The target was a transposase IS200-like domain-containing protein from Alteromonadales.

Target sequence: MEVRVSSHGLYRLQYHVVWVTKYRRRILKPFVVEYLRKVLPKLLRSMPGVTIERMGFDNDHMHMLMVIPPKYSIAEVMGKLKAQSASNMRKTFKWLGKVYWNENIVWSPGYFVSSVGLDEHTIRNYVEHQGRKDSDQLRMEL

Starting minibinder sequence: SEQEAREEALYARFRREHRANVLAFFRSLGRQAPAVFRDYDGDDPADQARVRRFMRGQDRAFKRRLFRNFRRVRREVLAVRQ

Predicted structure:
Amino acid sequence: MEVRVSSHGLYRLQYHVVWVTKYRRRILKPFVVEYLRKVLPKLLRSMPGVTIERMGFDNDHMHMLMVIPPKYSIAEVMGKLKAQSASNMRKTFKWLGKVYWNENIVWSPGYFVSSVGLDEHTIRNYVEHQGRKDSDQLRMEL
Amino acid sequence: SEQEAREEALYARFRREHRANVLAFFRSLGRQAPAVFRDYDGDDPADQARVRRFMRGQDRAFKRRLFRNFRRVRREVLAVRQ
Repeated sequence: MEVRVSSHGLYRLQYHVVWVTKYRRRILKPFVVEYLRKVLPKLLRSMPGVTIERMGFDNDHMHMLMVIPPKYSIAEVMGKLKAQSASNMRKTFKWLGKVYWNENIVWSPGYFVSSVGLDEHTIRNYVEHQGRKDSDQLRMEL
Repeated sequence: SEQEAREEALYARFRREHRANVLAFFRSLGRQAPAVFRDYDGDDPADQARVRRFMRGQDRAFKRRLFRNFRRVRREVLAVRQ
């Protein structure tokens, strides 16, 4: 889930992103994980400024802490990265064809995202606008 | 000035704590994900909605902690200015 806030709220450049394998197949074995750790950053070279700060894996899903500059839509970044990584995985790991009955898939549709980033401007603005802004900032949680 | 240096130290501390909180949140999601995705079917709208509600709840909890920390830093900076 993504959250956007008013001009008085948090400025978000960092995102927790979750992808799930199609049918929750346990395809994310250690050697696949090692491959993805190398390939995903390489795929981001076509989107300057987009970076992955952390990756975590389980057998059937992965998590990323990403920086996505405001000039990119999150949907565009996710679509490109999912499509390119799935293509590379299927070419490299032919056994995925047997797992998915030769369907051209790896990832479940969609993604889950939460905005977690702050920048210095947001922090200082909150402090500098002391007046009655405290209640407005707290209400942004809701 | 010395006042400005004290304020900058408070902002630096807050940035470090926020970074740690972001990483803790990332790790917490990793720990909870196996249970959340136990019978997950990506083609089932009900399962999608359930996971979305879980993520929304996690996001709210993180934001409450963030705003609490905001209020603390604000109080500390204002105290330095007095």

All structures and binding outcomes described here were predicted by computation, and none was measured.

The first design carried the binder replacement F37L, and predicted binding was far weaker. At the end of helix 1, F37 had nestled among target V18, V20, H61 and F112, its backbone hydrogen-bonded to target R24. Leucine may have filled this largely hydrophobic patch less well in this background, but the variant gave no reliable complex to inspect. The starting sequence remained the current lead.

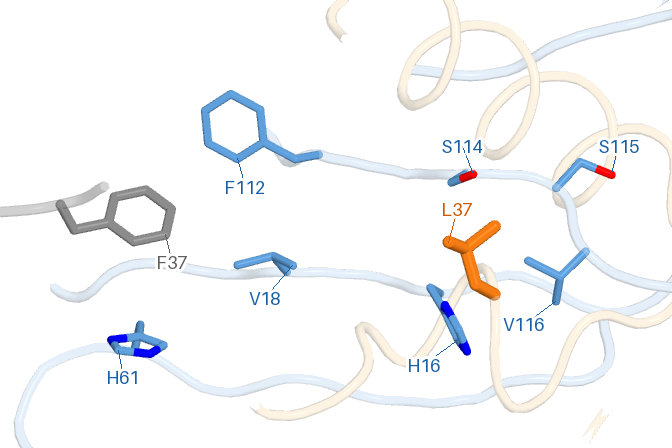
F37L overlaid on the lead's pose near target V18, H61 and F112, with the old side chain gray, the new one orange and target residues blue. Dashes in these pictures mark polar contacts in a single prediction; the text goes by what most predictions agree on, which may be fewer bonds.

R56E, in helix 2, was predicted to be severely damaging. Binder R56 had made no consistent contact with the target, so contacts did not explain why the variant could not be placed with confidence. The charge reversal may have disturbed the binder's own electrostatics.

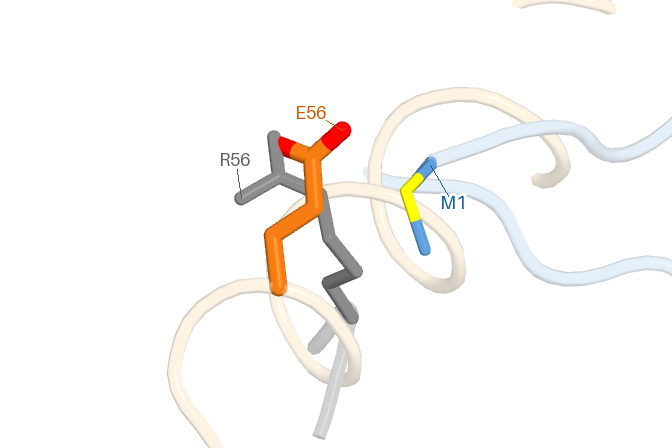
R56E overlaid on the lead's pose, near target M1.

A design combining F14Y, F25I and D43E came out far behind in the prediction. In helix 1, F14 had rested against target L118 and I123, and F25 against target H16 and V116, while D43 in the binder's loop had paired with target K22. No dependable binding mode emerged, and the effects of an added hydroxyl, a lost ring and a longer acid could not be separated.

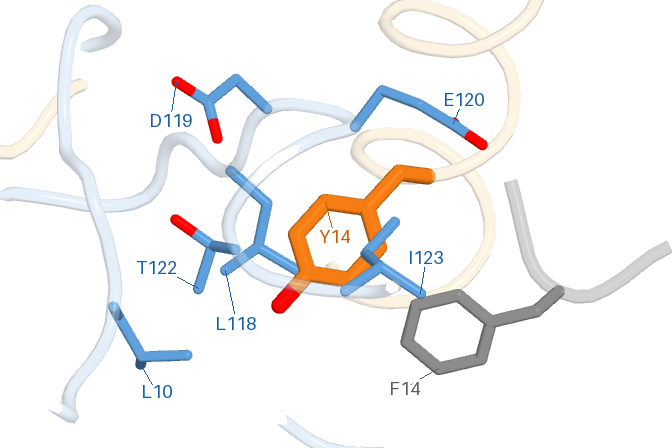
F14Y overlaid on the lead's pose, beside target L118, E120 and I123.

Together, L23I, D39G and F67S were predicted to be tolerated, and the current lead was kept. Binder I23 met target R54 as leucine had, and loop position 39 still only grazed target R24. In helix 2, serine gave up the contacts of F67 with target L138 and E141, suggesting that these were dispensable here.

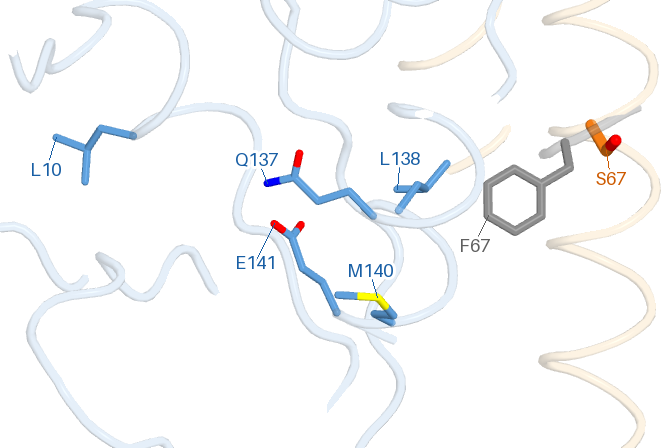
F67S, with target L138, M140 and E141.

With F37K, Y40F and F67R, the modelled interface deteriorated sharply, leaving no trustworthy arrangement. Binder F37 and loop residue Y40 had both covered target V20 and F112, and binder F67 had touched target L138 and E141. Burying a lysine charge in the nonpolar patch was plausibly costly, although no replacement was isolated.

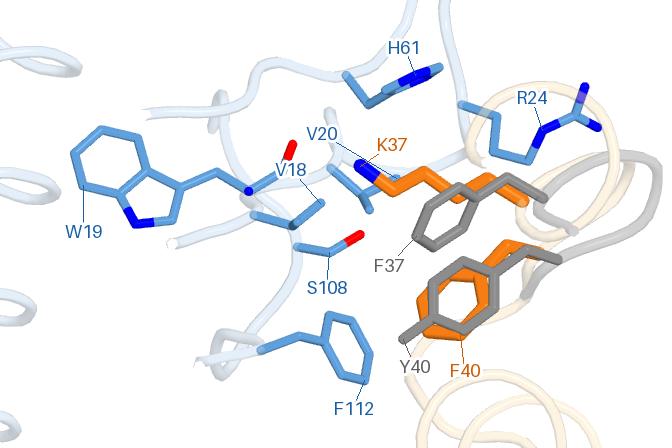
F37K and Y40F overlaid on the lead's pose, near target V20, R24, H61 and F112.

The design bearing V22L, R38K and R74A was predicted to bind much worse. Binder V22 had fitted against target L65 and V116, the backbone of binder R38 had hydrogen-bonded to target R24, and R74 in helix 2 had lain along target Y126 and Q130. Crowding by leucine or loss of the long arginine at 74 could have been responsible, but the complex was too uncertain to tell.

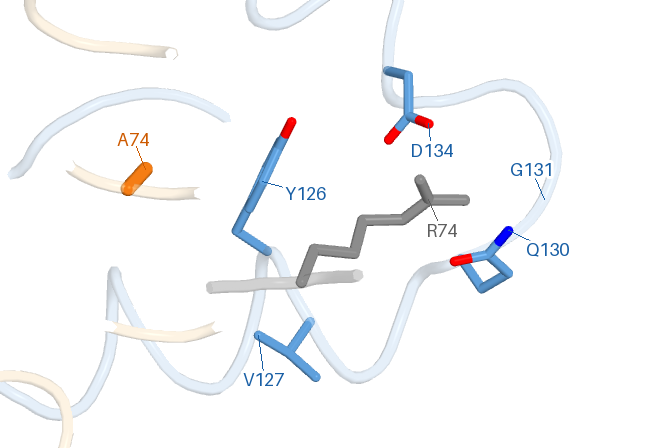
R74A overlaid on the lead's pose, beside target Y126, V127 and Q130.

The single replacement D59E made predicted binding far stronger. In helix 2, D59 had hydrogen-bonded to S114 on a target strand, whereas glutamate lay against that serine. Binder F25 also reached target S114, and binder K63 gained a hydrogen bond to the backbone of target L142, while binder Y11 and L23 lost some packing. The extra methylene may have suited the distance to the strand better. This design became the current lead.

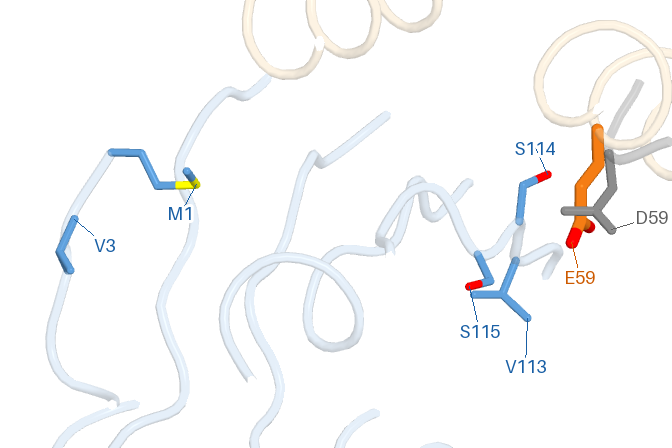
D59E, with target V113, S114 and S115.

Adding A33H put the design far behind in the prediction. Late in helix 1, A33 had sat against target H61. Histidine found no lasting partner, and the binder adopted a different pose. Its polar, rigid ring may have been a poor fit beside the target histidine.

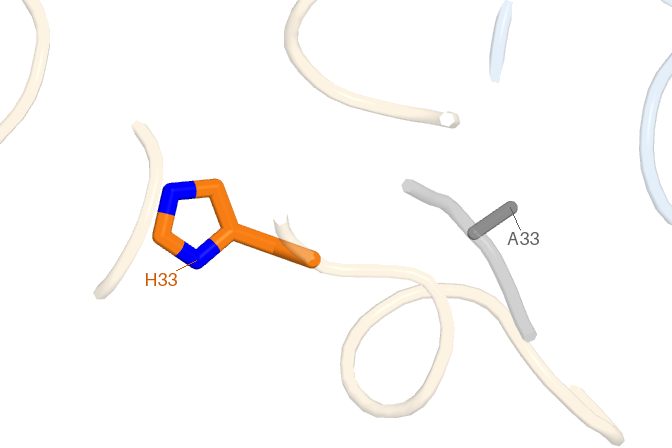
A33H, with the old binder overlaid on the new pose and no target residue close enough to draw.

The modelled interface deteriorated greatly with R19L, F25H and P34L, all in helix 1. L19 lost a salt bridge to target E53, and H25 kept target H16 but no longer reached S114 or V116. Binder L34 leaned on target D58, which proline had only brushed. The lost charge pair and reduced strand coverage may both have contributed.

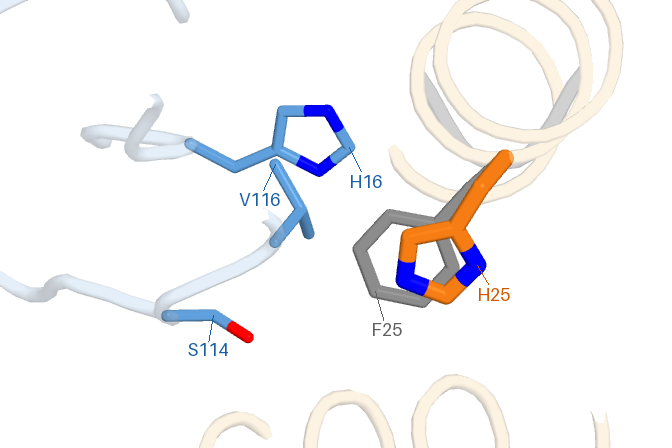
F25H, with target H16, S114 and V116.

Predicted binding was weaker for F25L, D39R and D43N. Binder L25 retained only H16 among its target partners, binder N43 could not keep the salt bridge to target K22, and binder R39 remained at the fringe of target R24. The smaller side chain at 25 and the neutralized acid at 43 were both plausible causes.

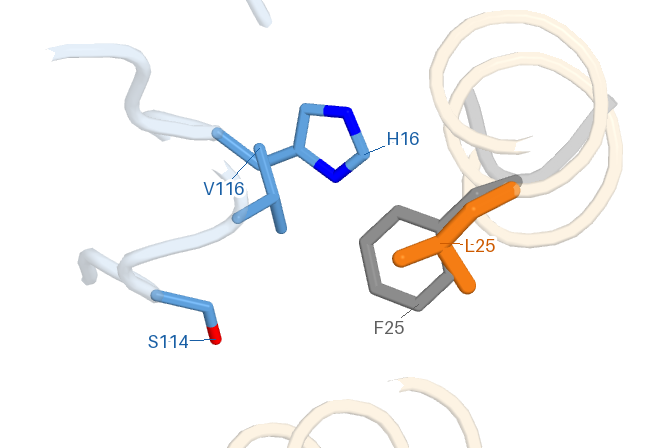
F25L, with target H16, S114 and V116.

A design with L29V, F37L and F70L came out ahead in the prediction and became the current lead, retaining D59E. Binder V29 still touched target H16. Binder L37 held target V20 and H61 but relinquished V18, F112 and the backbone bond to R24, while L70 in helix 2 kept target I123, Y126 and L138 but not V127. Elsewhere, binder Y11, L23 and P34 gained packing with target V127, R54 and H61, respectively, so smaller side chains may have let the helices settle differently. F37L alone had been very damaging in the starting sequence, suggesting that its effect depended on E59 or the accompanying replacements.

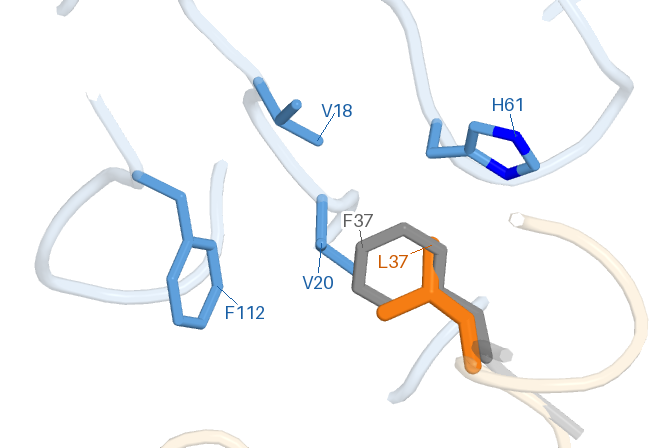
F37L, with target V18, V20, H61 and F112.

Y11F, F25N and A33L left predicted binding about the same and were not carried forward. Binder F11 kept target R124 and V127 but lost I123, and binder N25 only skimmed target H16 and V116. However, binder L33 spread across target V18, H61 and H63, and binder M55 gained target V18, F112 and V113. This new packing may have offset the loss of the ring at 25, and it argued against size alone as the problem with A33H.

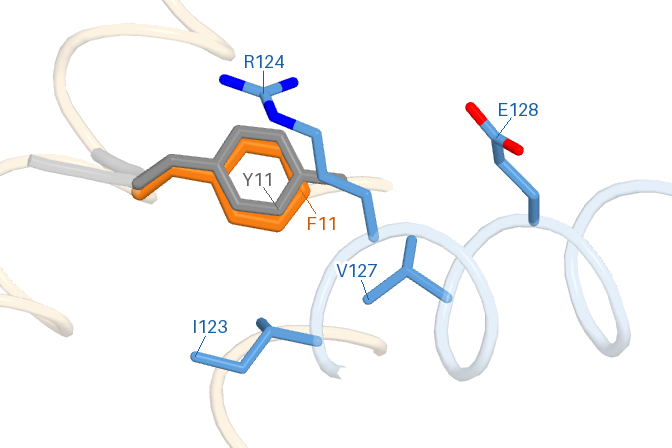
Y11F, with target I123, R124 and V127.

On its own, L37V was predicted to bind far worse. Valine stayed in touch with target H61 but lost V20, and contacts gained elsewhere did not compensate. The shorter, β-branched side chain probably lacked the reach this patch required.

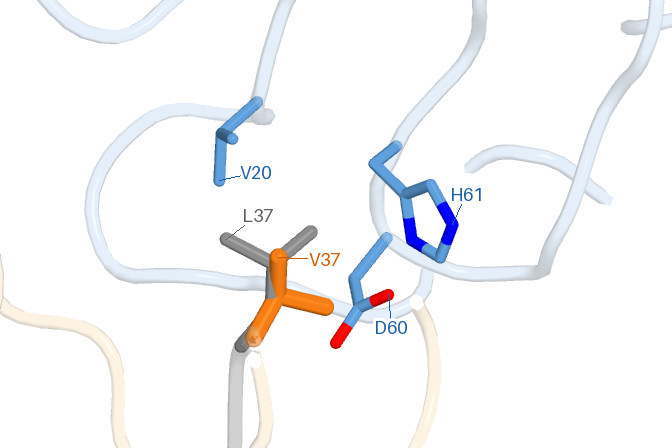
L37V, with target V20, D60 and H61.

The combination of E8R, R15L and V51L was predicted to be highly damaging, and no credible complex resulted. In helix 1, E8 and R15 had formed salt bridges with target R124 and E120, respectively, and V51 in helix 2 had contacted target F112. Removing both charge pairs and setting an arginine opposite target R124 offered a likely explanation, though V51L could also have contributed.

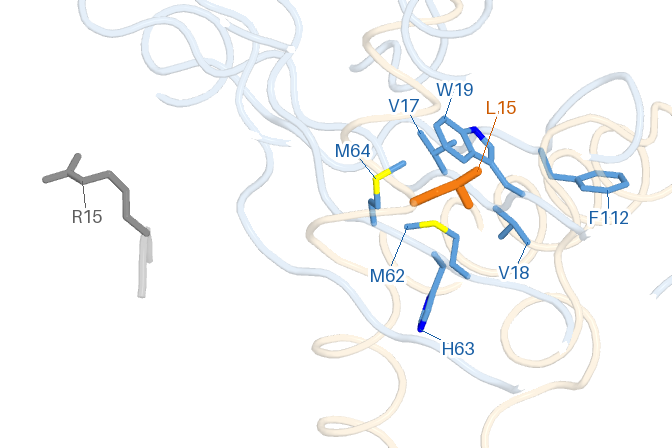
R15L overlaid on the lead's pose, with target V18, W19, H63 and F112.

D39G alone made no appreciable difference to the prediction, and the current lead stood. Aspartate and glycine each made only glancing contact with target R24, consistent with a loop side chain that contributed little.

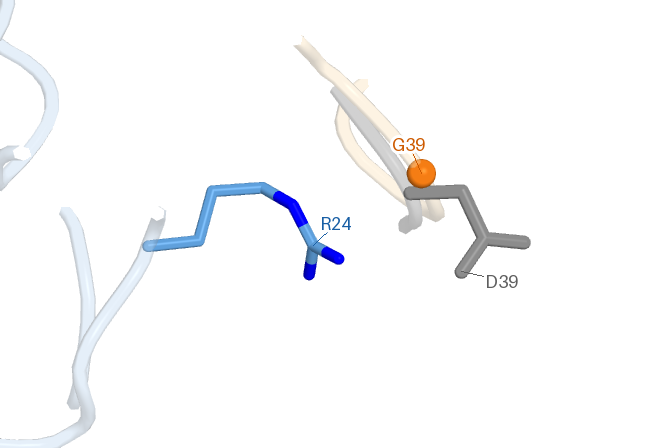
D39G, with target R24.

Predicted binding became much weaker with G42T, R52M and K63N, and the binder's placement was uncertain. G42 in its loop had made marginal contact with target S108 and P109. In helix 2, R52 had scarcely met target F112, and K63 had no stable partner in the current lead. These sparse contacts did not explain the result, although threonine might have restricted a loop conformation open to glycine.

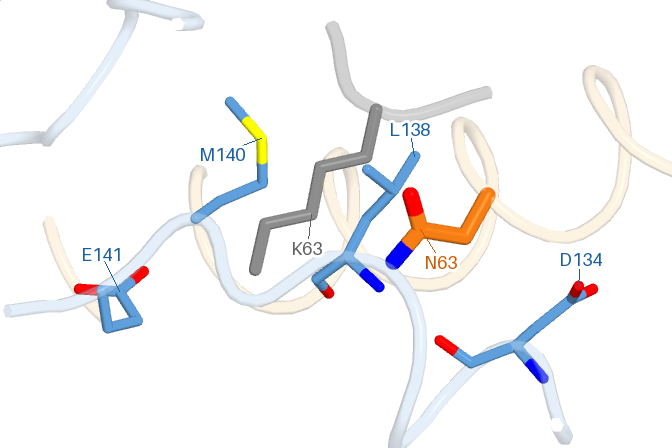
K63N overlaid on the lead's pose, near target L138, M140 and E141.

The best design overall carried L29V, F37L, D59E and F70L. It was predicted to bind far better than the start, with a confidently modelled interface.

Final sequence: SEQEAREEALYARFRREHRANVLAFFRSVGRQAPAVLRDYDGDDPADQARVRRFMRGQERAFKRRLFRNLRRVRREVLAVRQ

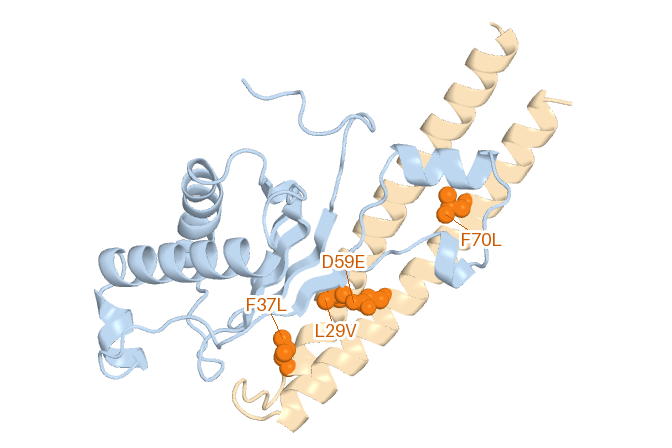
The whole final complex, with the target pale blue, the binder pale orange and side chains that differ from the start as orange spheres.

Overall, the predictions favored broad hydrophobic coverage flanked by complementary charges. Binder V22, F25, F26 and V29 covered the target surface around H16, L65 and V116, while binder Y11, F14, L66 and L70 covered target L118 and the helix bearing I123, Y126 and V127. The clearest preferences were for glutamate over aspartate at binder position 59, which both touched and hydrogen-bonded to target S114 in the final model, and for a nonpolar side chain at 37 long enough to reach target V20, either phenylalanine or leucine depending on context. Salt bridges from binder E8, R15 and D43 to target R124, E120 and K22 appeared worth keeping, as did F25 unless other packing replaced it, though this evidence came only from combined replacements. Binder positions 23, 39 and 67 accepted some change. The predictions disfavored valine at binder position 37, histidine at 33 and glutamate at 56, even though R56 had no consistent target partner.